The target is small ribosomal subunit protein uS17 from a Chloroflexota bacterium.

Target sequence: MGNQKIRIGEVVSNKMDQTAIVSVTRKYKHKLYGKYIKRSKKYIAHDPENKTKIGSLVTITEIRPLSKTKRWLITNINE

Starting nanobody, numbered sequentially along its chain: QVQLQESGGGLVQPGGSLRLSCAASGSISSFLSMGWYRQDPGKGRELVALIIRRGSTSYAGSVKGRFTISRDNAKNTVYLEMSSLKPEDTAVYYCNALLPISIERAQEFWGQGTQVTVSS

Predicted starting complex, target first:
């Protein structure tokens, strides 16, 4: 099975060694109210370069877990 | 379809060295990452080392300082140099690659695995 998700989001924390918290925001139309809403989800991602900054736009890719909390890998820093 | 073929496993004494190779059937410069996982009997696969497209590497704490991952894009091959091998490094080692297939999805590929046994 090789069906891994890719997300694009913004680094909101990088205090831990080789670890970033990435916020991914989605917009979707609410069926009942008929307007667009935003939902954000935070992901714990491994940062091999250890070069992300708060505000960096990054690509994270799902991987086999590195640890209990790290199931995502920063595969690109978009800049 | 990407195919990965590992080689270089075997039986070594504690303190010994091995070099694992993983040859890919396609251009590895397009992969998001490549790496090595290992699996003890009855356990899940654990990350040993990875290298991302830009060349940065990461290691599991248990192998840091003893193992080195590298790649040769011209040969479409990733290597794991293992030194100071310990009995607890005994496992099947799997090559892994992540290839983007769309802006929202990647496909993970695995080799068949190569056995590394560290025993006197």
């Amino acid at each position: 099975m090789g069906n891994q998700k890719i997300r694009i989001g913004e680094v909101v924390s990088n205090k831990m060694d080789q670890t970033a918290i990435v916020s991914v925001t989605r917009k979707y139309k609410h069926k009942l109210y008929g307007k667009y809403i935003k939902r954000s989800k935070k992901y714990i991602a491994h940062d091999p370069e250890n070069k992300t900054k708060i505000g960096s736009l990054v690509t994270i890719t799902e991987i086999r877990p590195l640890s209990k909390t790290k199931r995502w890998l920063i595969t690109n820093i978009n800049e | 379809q990407v195919q990965l073929q590992e080689s270089g496993g075997g039986l070594v004494q504690p303190g010994g060295s091995l070099r694992l190779s993983c040859a890919a059937s396609g251009s590895i410069s397009s992969f998001l990452s490549m790496g090595w996982y290992r699996q003890d009997p009855g356990k899940g696969r654990e990350l040993v080392a990875l290298i991302i497209r830009r060349g940065s590497t990461s290691y599991a704490g248990s192998v840091k300082g003893r193992f080195t991952i590298s790649r040769d894009n011209a040969k479409n091959t990733v290597y794991l140099e293992m030194s100071s091998l310990k009995p607890e490094d005994t496992a099947v080692y799997y090559c892994n690659a992540l290839l983007p297939i769309s802006i929202e999805r990647a496909q993970e590929f695995w080799g068949q695995g190569t056995q590394v046994t560290v025993s006197s």

Every structure and every effect on binding described here is a computer prediction, not a measurement.

The first mutant combines I103T and Q107K in the nanobody's CDR3, and the pair is predicted to be harmless. Residue 103 only grazes target I6, whether it is isoleucine or threonine. Q107 lies against target G2, while the lysine brushes G2 and N3. These light contacts apparently leave room for variation. The starting sequence remains the working design.

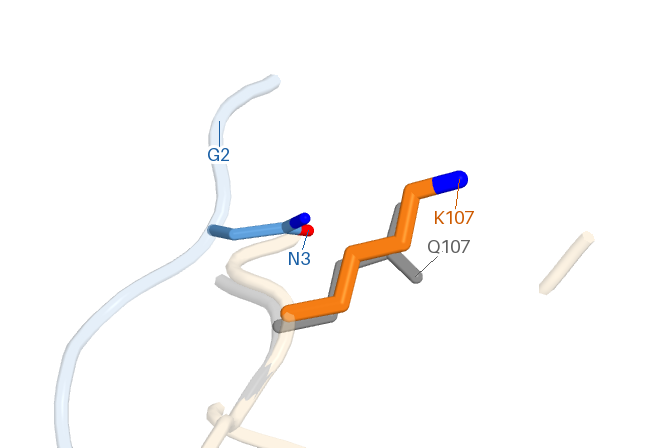
Q107K beside target G2 and N3, with the old side chain in gray, the new one in orange and target residues in blue. In every panel, a dashed line is a polar contact in that particular model; a bond that most other predictions lack is treated as absent in the text.

With S102R and Q107Y, also in CDR3, computed binding goes down sharply. S102 sits at the edge of target I6 and Q107 rests on target G2, but the mutant has no reliable pose. Both replacements add bulk, although such light original contacts do not explain so large a loss.

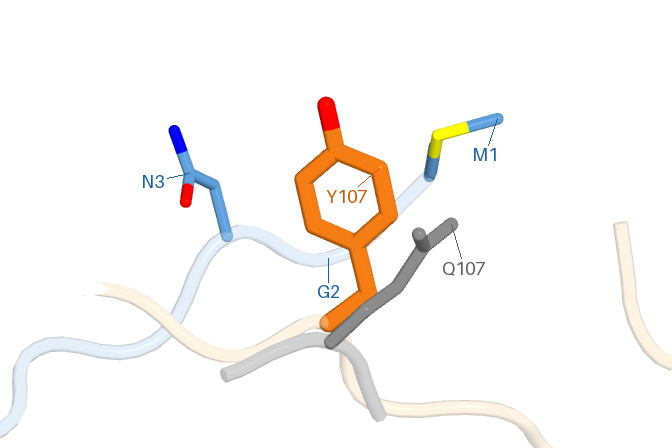
Q107Y near target M1, G2 and N3.

R54D in CDR2, paired with A106P in CDR3, ranks far lower. The mutant cannot be placed with confidence, so the clues lie in the old contacts. R54 forms a salt bridge with target E49, which an aspartate would tend to repel. A106 packs against target I6 and makes a backbone hydrogen bond with target Q4. Proline lacks an amide hydrogen and restricts the backbone, so it could disrupt that pairing.

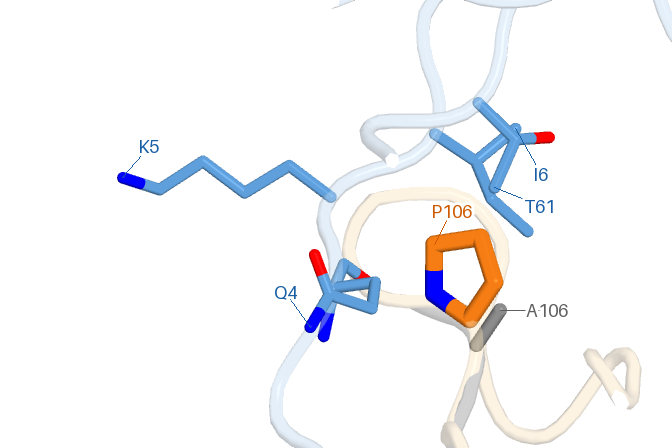
A106P overlaid on the parent pose, with target Q4, K5, I6 and T61.

When I52R in CDR2 is combined with I103S in CDR3, the modelled interaction gets stronger. I52 lies against target P48, E49 and L73. The longer arginine instead hydrogen bonds to the backbone of target I74 and runs along T75, N76 and I77, while S103 still only grazes target I6. The nanobody shifts, gaining hydrogen bonds from its T57 and S58 to target K51 and P48, and losing framework contacts with target R64 and L66. The new polar contacts may account for the gain. This mutant becomes the working design.

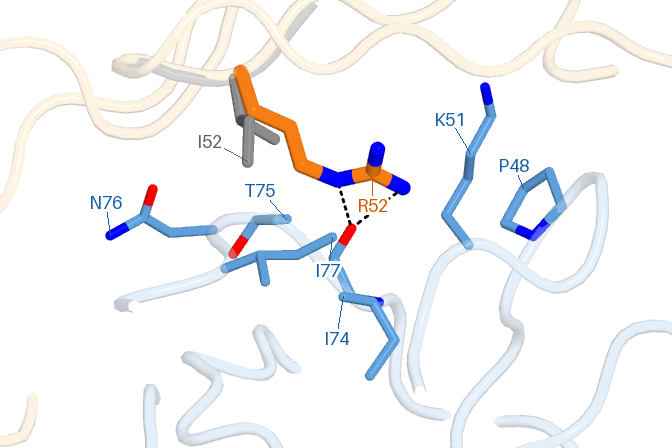
I52R with the old binder overlaid on the new pose, among target P48, K51, I74, T75, N76 and I77.

Three adjacent CDR2 changes, T57E, S58I and Y59H, are predicted to be very harmful. In the working design, these residues hydrogen bond to target K51, P48 and E49, respectively, and the mutant has no dependable pose. Isoleucine removes the hydroxyl at 58, and glutamate brings negative charge near target E49. Either might unsettle this segment.

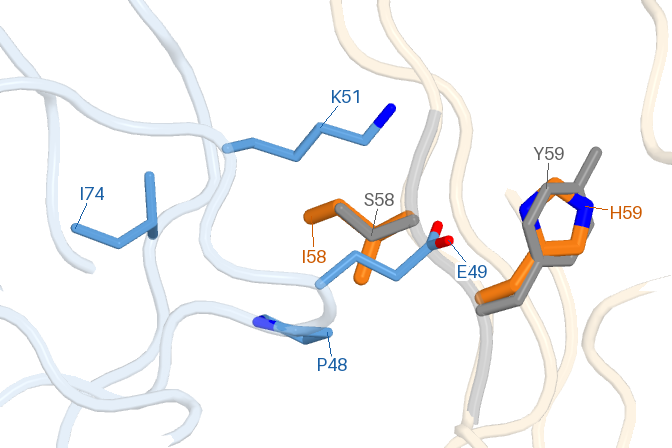
S58I and Y59H overlaid on the parent pose, with target P48, E49, K51 and I74.

Computed binding drops steeply with S33R in CDR1 and E108R in CDR3. S33 sits just within reach of target T75, while E108 pairs its backbone with target G2 and lies against Q4. No convincing complex emerges for the mutant. Two long, positive side chains may be hard to accommodate against a target already rich in lysine and arginine.

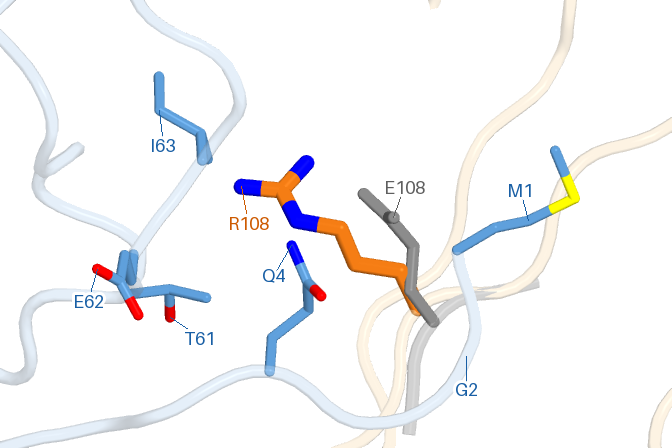
E108R overlaid on the parent pose, with target M1, G2, Q4, T61, E62 and I63.

The CDR2 changes R52I and R54S together rank higher. The restored isoleucine gives up the hydrogen bond to target I74 and settles on target P48 and L73. R54 only skims target N76 and I77 in the working design, and S54 has no lasting contact. The pose shifts again, bringing nanobody L32, L50 and S56 onto target T61, L73 and P48, respectively. This nonpolar packing plausibly outweighs the lost hydrogen bonds. The mutant becomes the working design, differing from the start only by R54S and I103S.

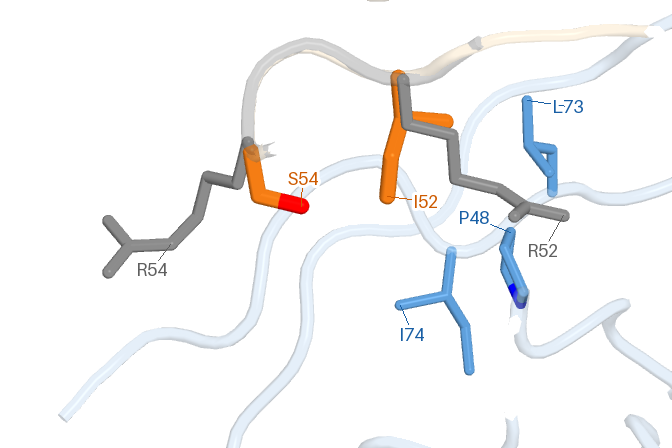
R52I and R54S with the old binder overlaid on the new pose, beside target P48, L73 and I74.

With S56N in CDR2 and E104L in CDR3, the modelled interface deteriorates. N56 keeps the serine's contacts with target P48 and E49 and adds K51. L104 keeps the backbone hydrogen bond to target I6, as might be expected of a bond that needs no side chain. The contacts offer no clear reason for the decline.

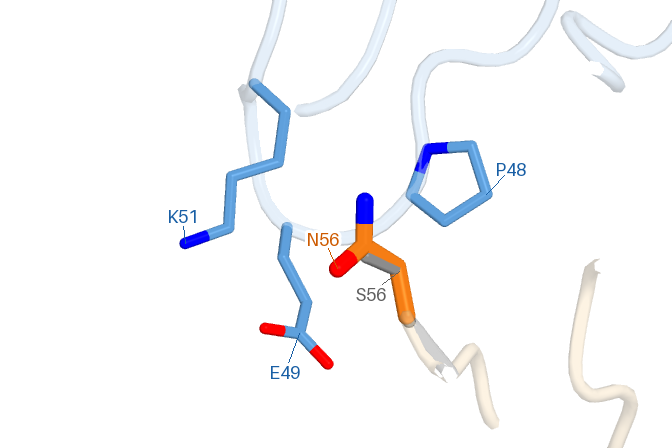
S56N beside target P48, E49 and K51.

I52R returns, this time with Q107K, and computed binding goes down. Arginine again leaves target P48 and L73 for I74 through I77, while residue 107 trades packing on target M1 for glancing contact with G2 and N3. As the nanobody shifts, its L32 loses target T61 and T75, and its S56 loses target P48. Since Q107K was tolerated earlier, the arginine is the likelier cause. Its earlier success came alongside R54 and I103S, so its value may depend on the surrounding sequence.

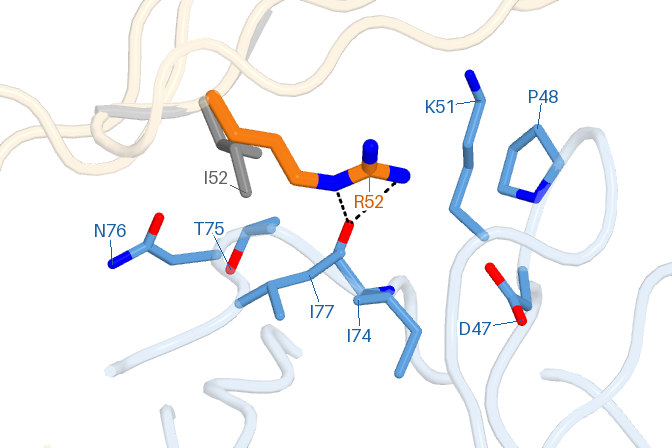
I52R with the old binder overlaid on the new pose, among target D47, P48, K51, I74, T75, N76 and I77.

The modelled interaction becomes much weaker with L32H in CDR1 and L98P in CDR3. L32 spans target I6, T61 and T75, and L98 rests on target Q4. The mutant finds no reliable pose. Histidine is probably a poor substitute on this patch of nonpolar carbons, and proline may distort the base of CDR3.

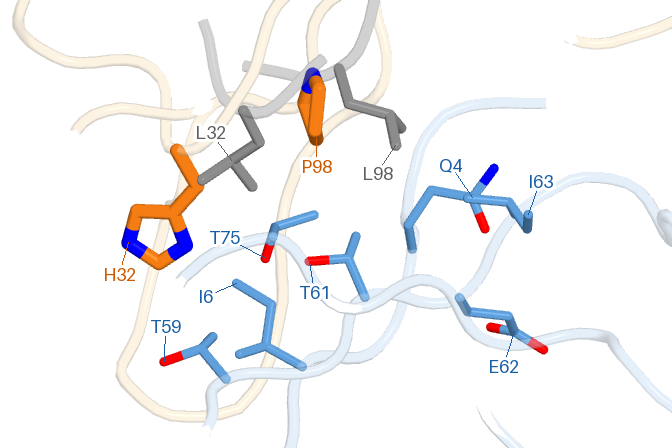
L32H and L98P with target Q4, I6, T59, T61, E62, I63 and T75.

L32P in CDR1 with S103D in CDR3 also ranks far lower. Proline keeps only T75 of the leucine's three target partners, while D103 grazes target I6 just as serine does. Nanobody T57 loses its hydrogen bonds to target E49, although S54 gains one. The result suggests that leucine's reach across the target's strands matters, but the new charge at 103 may contribute.

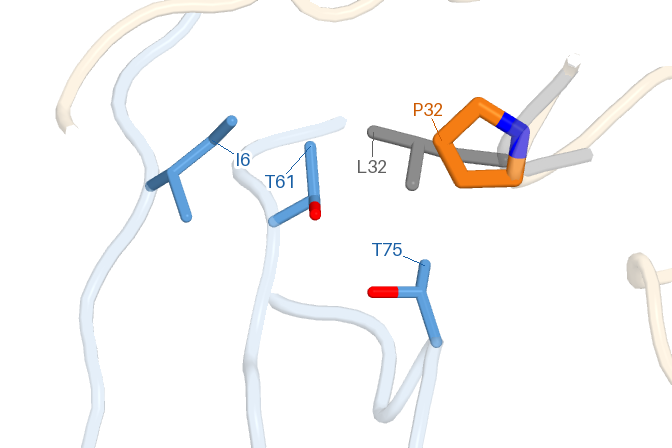
L32P beside target I6, T61 and T75.

In CDR2, L50V and G55W are predicted to be strongly harmful. The shorter valine hardly reaches target L73, on which L50 packs. G55 only brushes target E49, whereas tryptophan spreads over target K51 and I74 through I77, with hydrogen bonds to K51 and T75. Nanobody S56 also loses target P48. The added surface apparently cannot make up for looser packing at L73, or perhaps for the loss of a flexible glycine.

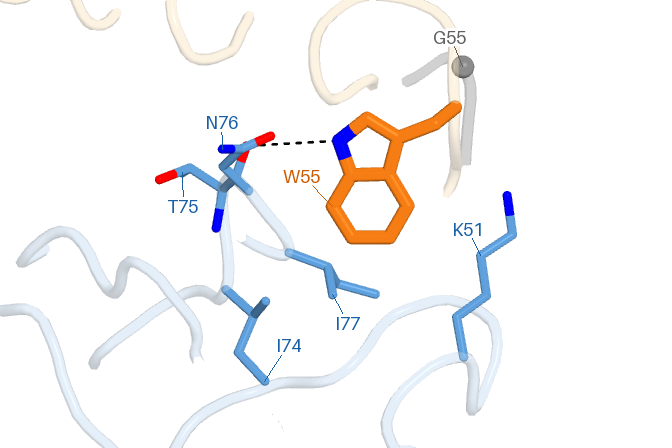
G55W among target K51, I74, T75, N76 and I77.

The modelled interface deteriorates greatly with S58N in CDR2 and S102D in CDR3. S58 hydrogen bonds to target H46, but asparagine loses that bond and lies against target P48. Residue 102 stays at the fringe of target I6. New hydrogen bonds form elsewhere, yet nanobody L32 loses target T61 and T75, and L50 loses target L73. A small hydroxyl at 58 may help seat the whole binding face, although S102D cannot be cleared of a role.

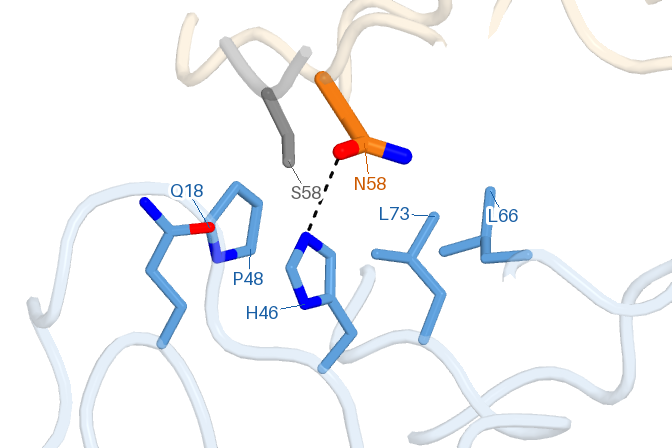
S58N with target Q18, H46, P48, L66 and L73.

Computed binding falls with S56R in CDR2 and R105Y in CDR3. Residue 56 keeps target E49 but exchanges P48 for K51, bringing two positive side chains close together. Y105 packs against target N3 and K5, where arginine only skims the strand. The poorer fit may lie at 56, though the two changes are not separated.

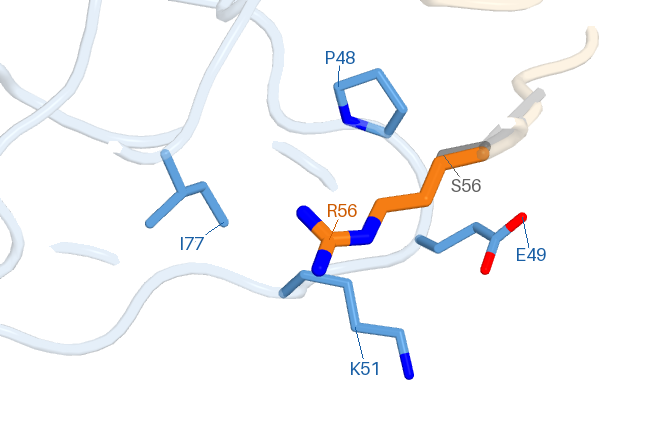
S56R beside target P48, E49, K51 and I77.

A mutant carrying S30R and S33V in CDR1, with I101R in CDR3, ranks higher. S33 scarcely reaches target L73, but valine packs against both L73 and T75, extending the nonpolar surface beside nanobody L32. Residues 30 and 101 have no persistent target contact before or after, and nanobody L98 loses its packing on target Q4. Valine offers the most direct explanation, although indirect effects of the arginines remain possible. All three changes enter the working design.

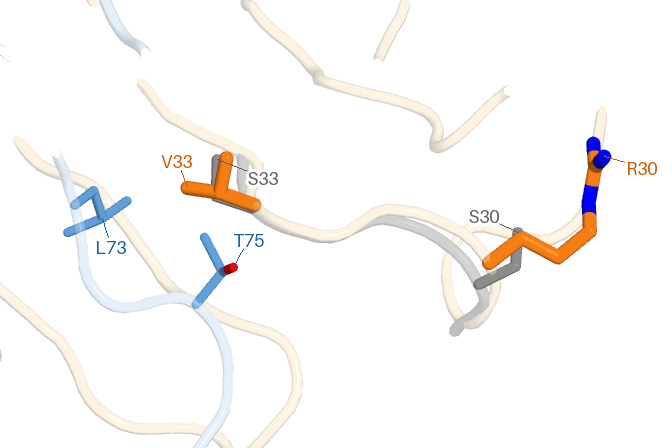
S33V and S30R, shown with target L73 and T75.

V33N in CDR1, together with the CDR3 reversion R101I, weakens the modelled interaction. The polar asparagine keeps target L73 but loses T75, while I101 gains a contact with target G2. This fits a preference for a compact nonpolar residue at 33, without ruling out a contribution from R101.

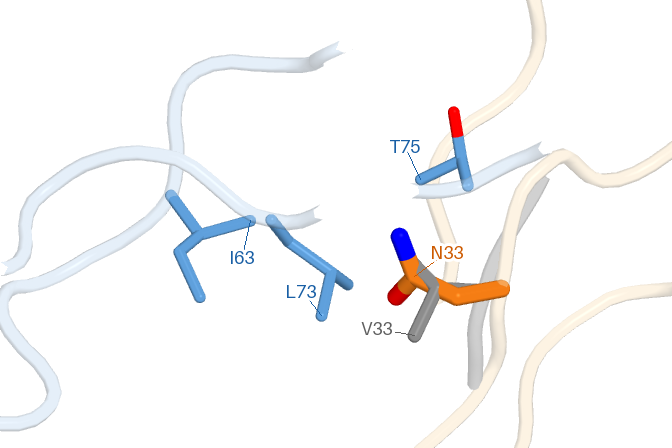
V33N beside target I63, L73 and T75.

L32Q in CDR1, with G55D and S56A in CDR2, is predicted to be harmful. Glutamine hydrogen bonds to target T61 and keeps T75, but loses I6. D55 makes no lasting contact, and A56 retains target P48 and E49. Nanobody V33 and I52 both come off target T75. The new hydrogen bond seems a poor exchange for this packing, and aspartate may also be unwelcome near target E49.

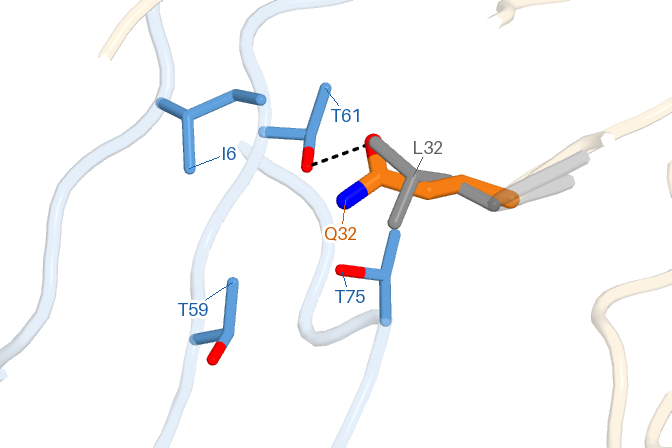
L32Q among target I6, T59, T61 and T75.

With I52M and G55S in CDR2 and L98I in CDR3, computed binding goes down. Methionine keeps the isoleucine's contacts with target P48, L73 and T75, S55 brushes target E49 and K51, and I98 packs more closely on target Q4 and T61. However, nanobody V33 and L50 both lose target L73, and L32 moves from target T61 to T59. Conservative changes can thus disturb their neighbours, which may explain the decline.

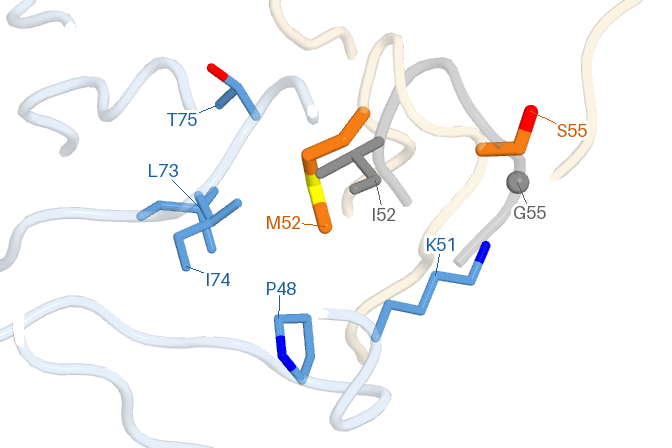
I52M and G55S with target P48, K51, L73, I74 and T75.

The best design overall carries S30R, S33V, R54S, I101R and I103S. It ranks far higher than the start, and its interface is predicted with moderate confidence.

Final sequence: QVQLQESGGGLVQPGGSLRLSCAASGSISRFLVMGWYRQDPGKGRELVALIIRSGSTSYAGSVKGRFTISRDNAKNTVYLEMSSLKPEDTAVYYCNALLPRSSERAQEFWGQGTQVTVSS

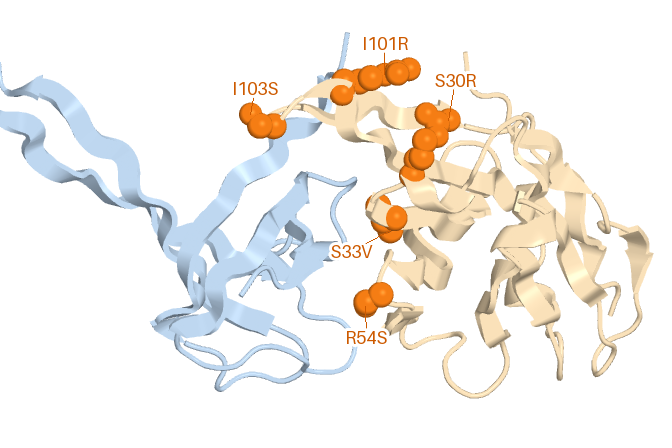
The final complex, with the target in pale blue, the nanobody in pale orange and side chains that differ from the start as orange spheres.

Against this target, the predictions favor a cluster of aliphatic side chains, nanobody L32, V33, L50 and I52, covering target I6, P48, T61, L73 and T75. Beside it they favor small residues in CDR2: glycine at 55, S56 against target P48 and E49, and the hydroxyls of T57 and S58 bonding to target E49 and H46. In CDR3, E104 and A106 pair their backbones with the target's first strand at N3, Q4 and I6. Target R64 forms a salt bridge with nanobody E108 and packs against framework Y37 and W110, while framework L47 covers target L66.

Because the changes come in groups, preferences at single positions remain inferences. The predictions argue against proline at 32, 98 or 106, polar residues at 32 or 33, a shorter side chain at 50, larger ones at 55, 56 or 58, and charge at 102. Above all, they tend to disfavor extra contacts gained at the expense of packing on target L73, T61 and T75.